# Shaping a minibinder for a DUF192 protein

The target is a DUF192 domain-containing protein from Bacillaceae, possibly just one domain of it. Its site consists of a short helix and neighbouring loops, both bearing aromatic side chains.

Target sequence: MENYHSLHIKSADTFTKRFIGLMFKPSIHNSGLLLSPCNSVHMFFMRFPIDVVFVDQVGKIILCIKELKPWRVSPIVKNSYYVLEMPCGSIDQFNLHEGKRIVIPKDRKDFFISIISENNKNHLRFL

The starting binder has 65 residues and three helices: DSFIRTLRIGLAYAMANFGIDRKEVEREFRELLRRRNEGEELSDEERFELMVAHLVLQLWKKFND

All structures and outcomes here are model predictions, and experiments might show something different. Each step is compared with the reference, the best design so far.

## The middle of the first helix

What do A14F, F18N and I20V do together? Binder Ala14 touches the target's Phe19, Phe18 its Ser40 and Val73, and Ile20 its Phe15.

Predicted binding is greatly improved, and this becomes the reference. The new Phe14 reaches target Phe15, Arg18, Phe19 and Cys38, Asn18 hydrogen-bonds to Ser40 and the Asn39 backbone, and Val20 stays on Phe15. Fuller packing and polar pairing may both help, though neither is tested alone.

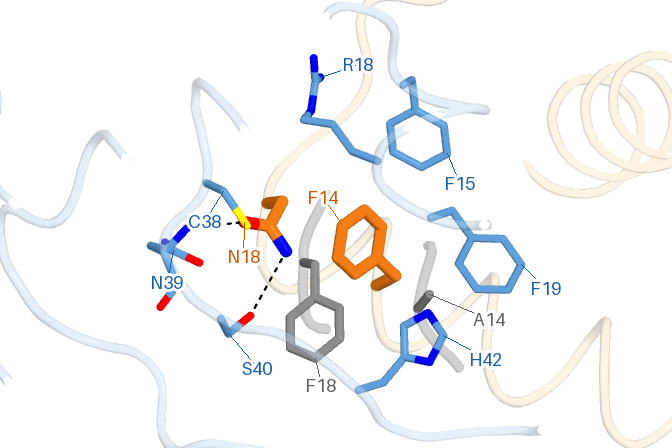
A14F and F18N near target Phe15, Arg18, Phe19 and Ser40, with old side chains gray, new ones orange and target residues blue. These views use one predicted model apiece and draw its polar contacts as dashes; only those that persist from model to model count as bonds in the text.

How about F3M, F14R and E28R? Binder Phe3 rests on target Phe24 and Phe45, Phe14 lies between Phe15, Arg18, Phe19 and Cys38, and Glu28 hydrogen-bonds to Thr16.

Predicted binding is sharply reduced, with no reliable placement of the binder. Arginine at 14 would bring charge among aromatic rings and near target Arg18, one possible cause.

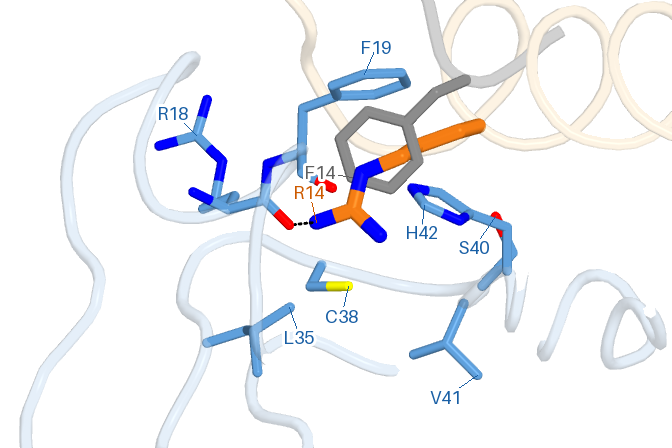
F14R beside target Arg18, Phe19 and His42.

And L7E, F14I, N18R and E28R? Binder Leu7 touches target Phe19, Phe14 lies by Phe15 and Phe19, Asn18 bonds to Asn39 and Ser40, and Glu28 to Thr16.

Again predicted binding is much reduced, and the complex is uncertain. Hydrophobic packing and hydrogen bonds are disturbed at once, so no single substitution can be blamed.

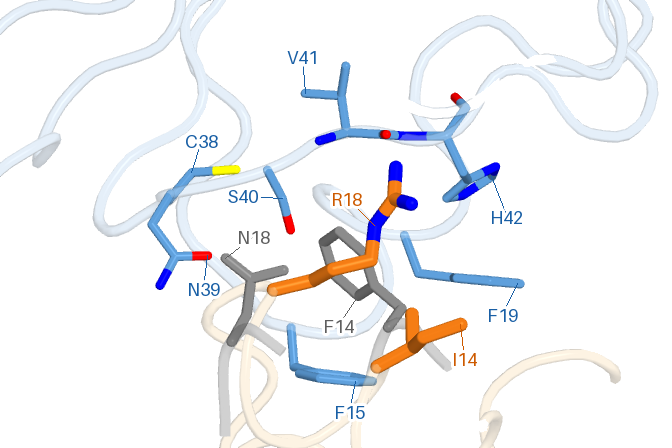
N18R and F14I near target Phe19, Asn39 and Ser40.

Does M15Y suit the spot where binder Met15 leans on target Phe15?

It leaves predicted binding greatly reduced. Tyrosine only grazes Phe15, suggesting that flexible methionine fits where a rigid ring cannot.

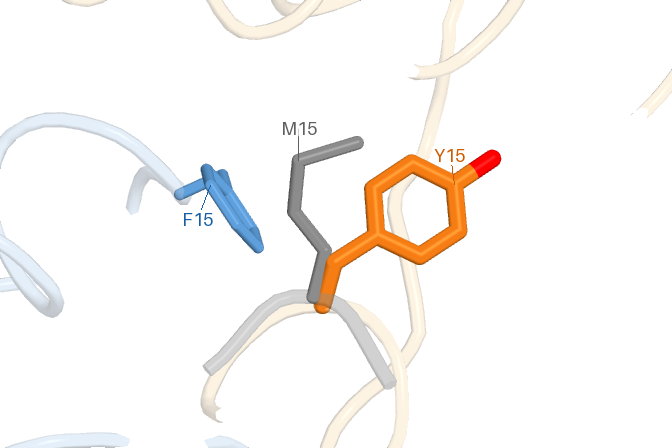
M15Y next to target Phe15.

What follows from Y13A, F14I, V20I and A53V? Binder Tyr13 touches target Val73, Phe14 and Val20 share Phe15, and Ala53 brushes Thr16.

Predicted binding is strongly reduced, and no dependable arrangement emerges. Removing both aromatic rings may cost too much packing.

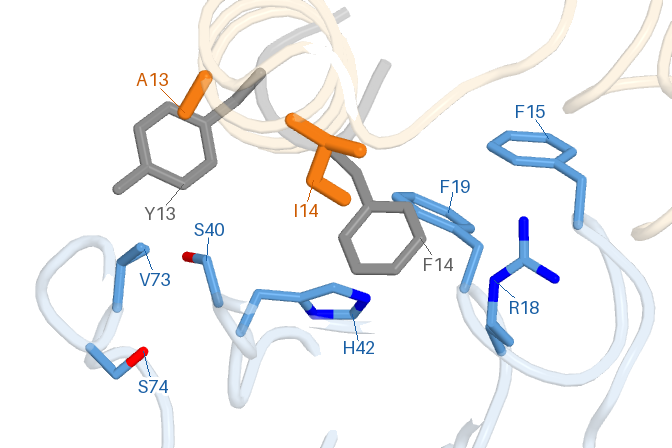
F14I and Y13A near target Phe15, Phe19 and Val73.

## Around the target's helix

Binder Glu49 lies against target Ile20 and forms a salt bridge with target Lys17. What does E49R do?

Predicted binding is improved, and Arg49 joins the reference. It still touches Ile20 and Lys17, and now packs against and hydrogen-bonds to Thr16. That added reach apparently outweighs trading a salt bridge for neighbouring positive charges.

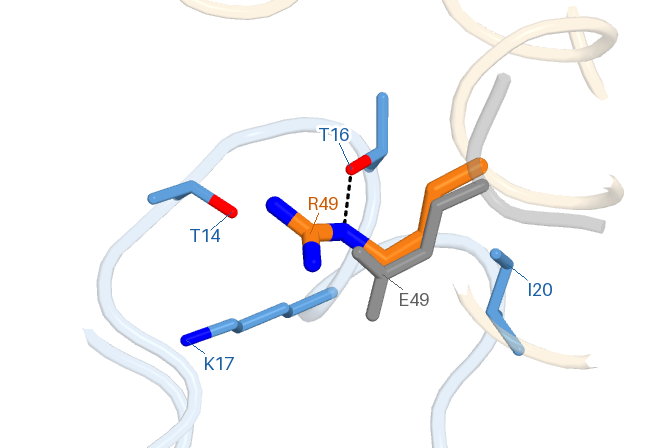
E49R among target Thr16, Lys17 and Ile20.

What of G10A, where binder Gly10 scarcely meets target Phe19 and Phe44?

This improves predicted binding and is carried forward. Alanine contacts both rings, and binder Leu7 gains contact with target Phe45. The methyl group probably fills a small gap, and alanine also favors a helix more than glycine does.

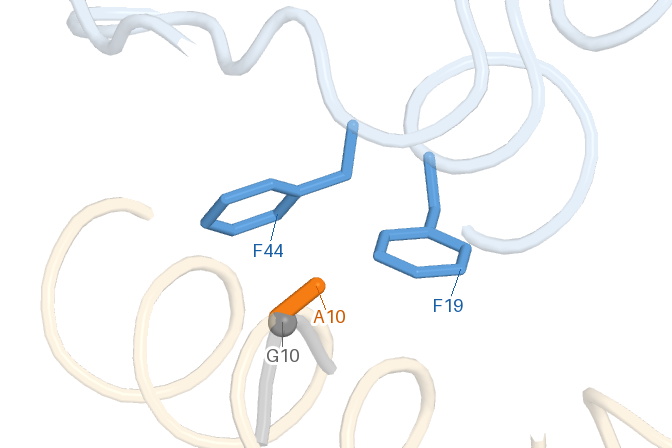
G10A beside target Phe19 and Phe44.

With binder Leu7 now against target Phe19 and Phe45, how does L7R fare?

Predicted binding is heavily reduced, and the binder cannot be placed with confidence. This greasy patch likely resists burying a charge, which would fit the earlier variant containing L7E too.

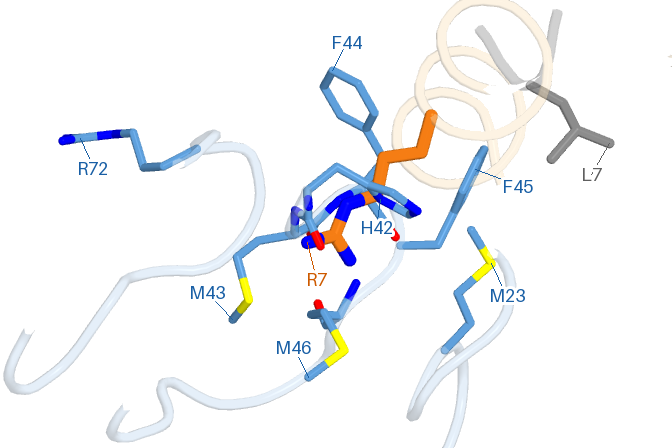
L7R near target Met23, Phe44 and Phe45.

## Beside the target's loops

Binder Asn17 hydrogen-bonds to target Ser40, bonds through its backbone to Asn39, and touches Ile76. What happens with N17K?

Predicted binding is reduced. Lysine keeps only the Ile76 contact, so in this setting the hydrogen bonds seem to go unreplaced.

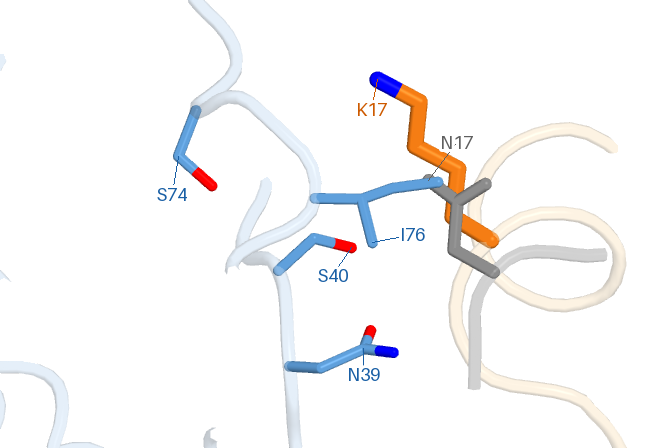
N17K near target Asn39, Ser40 and Ile76.

What if N17K comes with D1S, Y13I and V56A? Binder Asn17 sits as before, Asp1 has no lasting contact, Tyr13 touches target Val73 and bonds to the Ser74 backbone, and Val56 meets Phe15.

Here predicted binding is improved, and all four enter the reference. Ile13 touches target Phe44 and Val73, while Lys17 lies along Ser40, Val73 and Ile76 and takes over the Ser74 bond. Ala56 still meets Phe15, and Ser1 stays free. Perhaps removing tyrosine makes room for lysine, although the other substitutions could contribute.

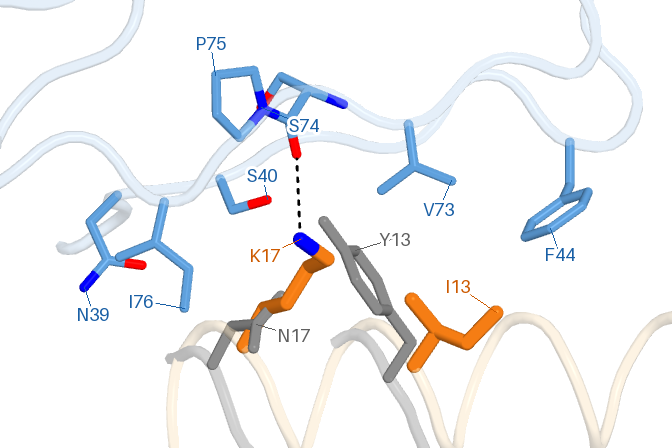
N17K and Y13I near target Phe44, Val73, Ser74 and Ile76.

Is there room for A10I, N18H, E28F and V52Y? Binder Ala10 touches target Phe19 and Phe44, Asn18 bonds to the Asn39 and Ser40 backbone, Glu28 bonds to Thr14, Phe15 and Thr16, and Val52 meets Thr16, Phe19 and Ile20.

Predicted binding is much reduced, with no convincing complex. Every replacement is bulkier, and phenylalanine cannot make glutamate's hydrogen bonds, so crowding and lost bonds are both plausible.

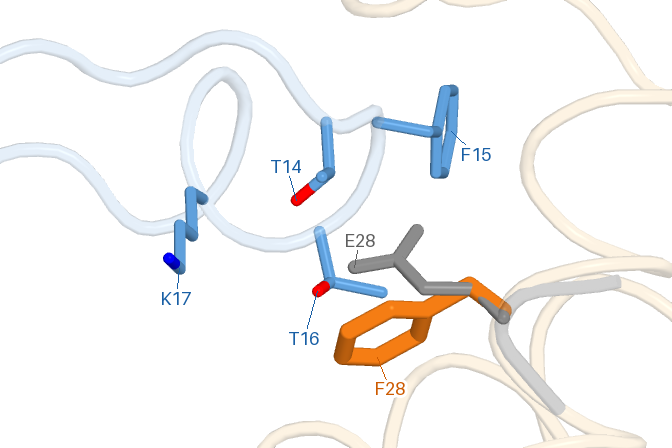
E28F beside target Thr14, Phe15 and Thr16.

What comes of F14M alone, with binder Phe14 now touching target Phe15, Arg18, Phe19 and His42?

The result is reduced predicted binding. Methionine keeps Phe19 and His42 but shifts toward Ser40 and Val41, leaving Phe15 and Arg18. A broad ring seems better able to span this pocket.

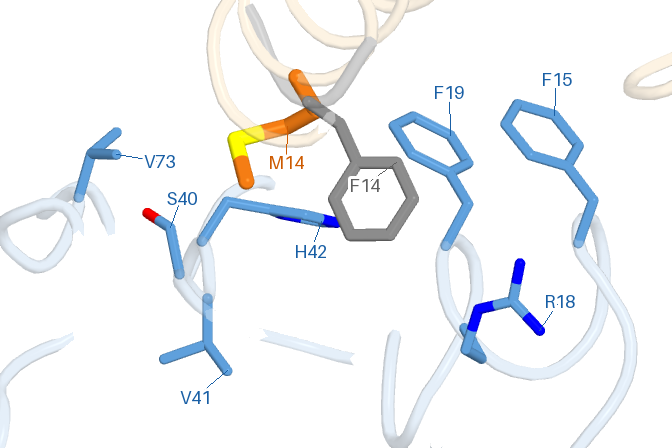
F14M among target Phe15, Phe19, Ser40 and His42.

## The second and third helices

How do S2E, K17G, E28D and R49Q play out? Binder Ser2 has no regular partner, Lys17 lies on the target's Val73 and Ile76, Glu28 bonds to Thr14 through Thr16, and Arg49 to Thr16.

Together they greatly reduce predicted binding. Asp28 hardly reaches its partners, Gln49 retains only target Ile20, Gly17 makes just a backbone bond to Asn39, and Glu2 remains free. Shorter side chains at 17, 28 and 49 probably give up too much.

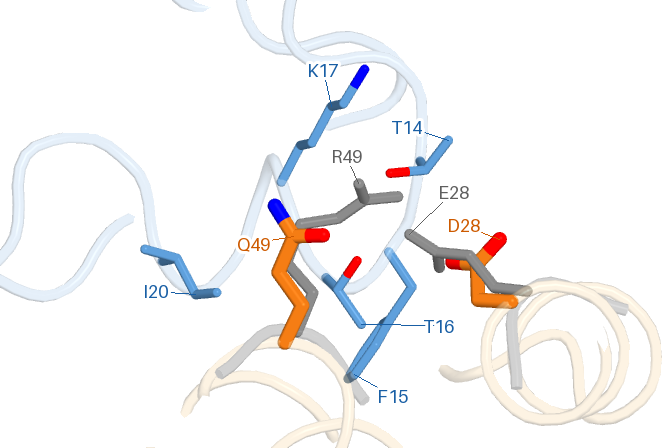
E28D and R49Q near target Thr14, Thr16 and Ile20.

Binder Ala53 only skims target Thr16. Does A53P matter?

Predicted binding is sharply reduced. Proline makes equally little contact, but binder Arg49 loses its bond to Thr16, and Glu28 its packing against Thr14. Proline likely distorts the third helix and displaces nearby side chains.

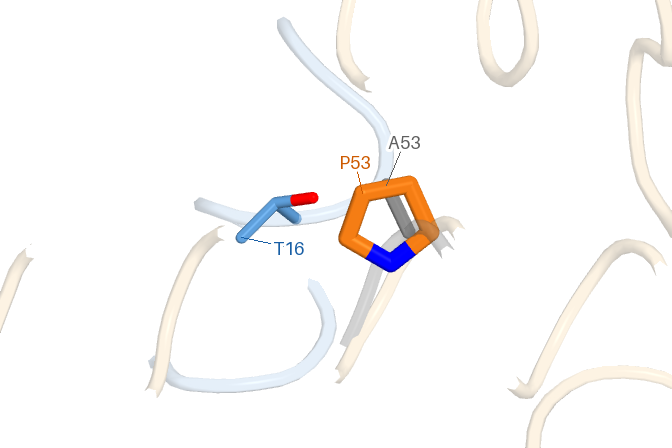
A53P near target Thr16.

## Along the target's Phe15, Phe19 and Ser40

What about L11I, where binder Leu11 touches target Phe15 and Phe19?

Predicted binding is essentially unchanged, and the reference keeps leucine. Isoleucine holds Phe19 but loses Phe15, a contact that appears dispensable here.

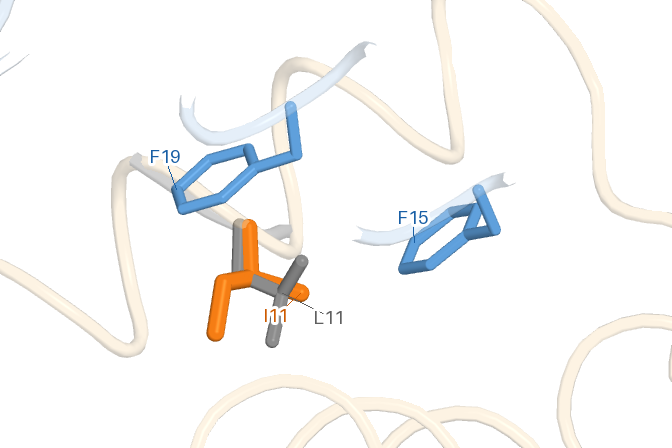
L11I beside target Phe15 and Phe19.

Where do F14L, N18Q and F48K lead? Binder Phe14 spans target Phe15, Arg18, Phe19 and His42, Asn18 bonds to the Asn39 and Ser40 backbone, and Phe48 covers target Ile20 and Phe24.

They leave predicted binding far reduced. Leu14 keeps only Phe19, Gln18 only Ser40, and Lys48 only Phe24. These losses may add up, but their shares are unknown.

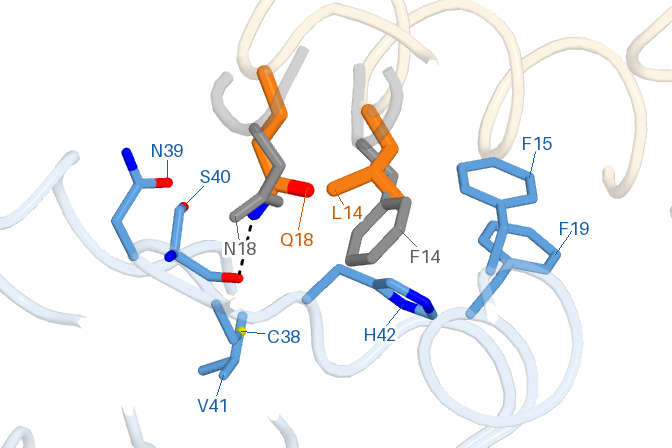
F14L and N18Q near target Phe19, Asn39 and Ser40.

And N18L by itself, at the binder asparagine that bonds to the backbone of target Asn39 and Ser40?

Predicted binding is greatly reduced. Leucine still touches Ser40 but makes neither bond, while binder Ile13 slips off Val73 and Lys17 off Ser40. Since the two side chains are similar in size, asparagine's polar amide is probably what counts.

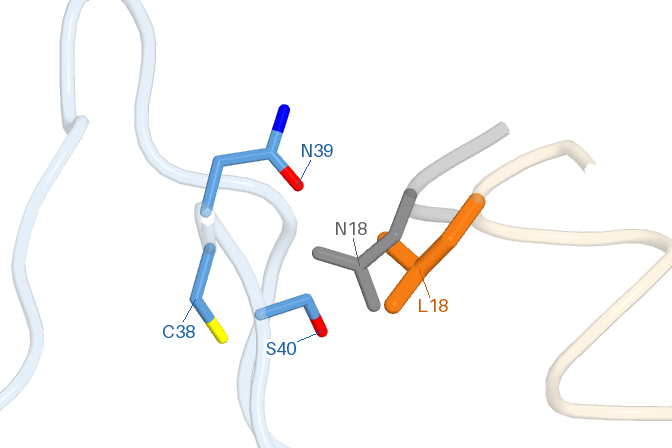
N18L beside target Cys38, Asn39 and Ser40.

What results from F14I, E24L and A53L? Binder Phe14 sits in its pocket by target Phe19, Glu24 bonds to the Phe15 backbone and forms a salt bridge with Arg18, and Ala53 brushes Thr16.

Predicted binding is strongly reduced, and the binder's position is uncertain. Losing the ring, losing the salt bridge and adding bulk at 53 could each contribute.

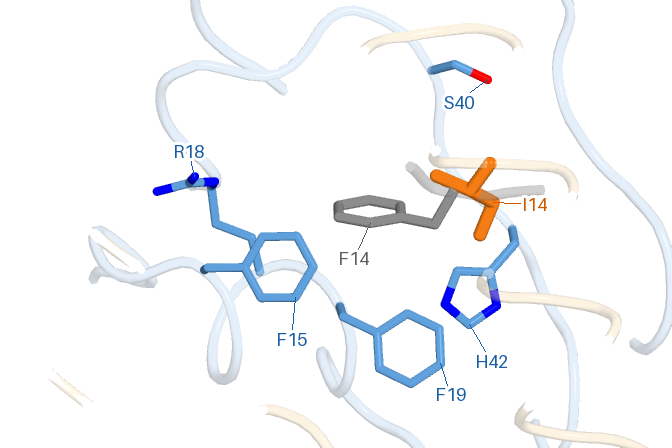
F14I among target Phe15, Arg18, Phe19 and His42.

## What the target wants

The best design carries D1S, G10A, Y13I, A14F, N17K, F18N, I20V, E49R and V56A. Its interface is modelled with confidence, and its predicted binding is greatly improved over the start.

Final sequence: SSFIRTLRIALAIFMAKNGVDRKEVEREFRELLRRRNEGEELSDEERFRLMVAHLALQLWKKFND

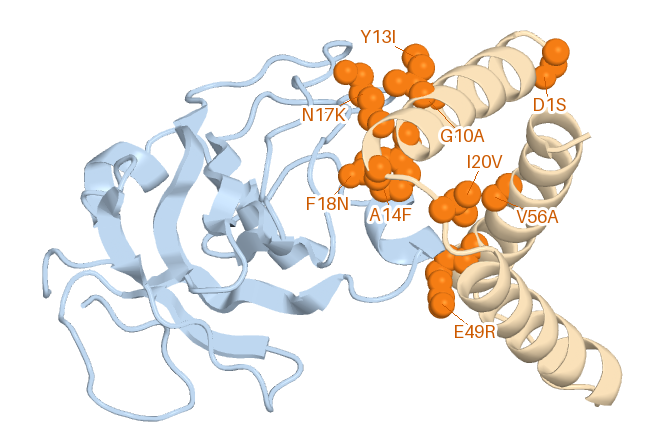
The final complex, with the target pale blue, the binder pale orange and side chains that differ from the start as orange spheres.

The predictions favor a hydrophobic first-helix face against the target's Phe15, Phe19, Phe44 and Phe45. On the binder, that means phenylalanine at 14, leucine at 7, small alanine at 10, flexible methionine at 15, and leucine or isoleucine at 11. Binder Phe3, Phe48 and Val52 extend the packing, though none is tested alone.

At the edges, they favor polar side chains of suitable reach: binder Asn18 for the backbone of target Asn39 and Ser40, and Arg49 for Thr16. Binder Glu24 and Glu28 bond to the start of the target's helix and look worth keeping, though that evidence comes from combined substitutions. Binder Lys17 is favored only in the combination that includes Ile13.

The predictions argue against charge in the aromatic patch, giving up the ring at binder position 14, tyrosine at 15, leucine at 18, and proline at 53 in the third helix.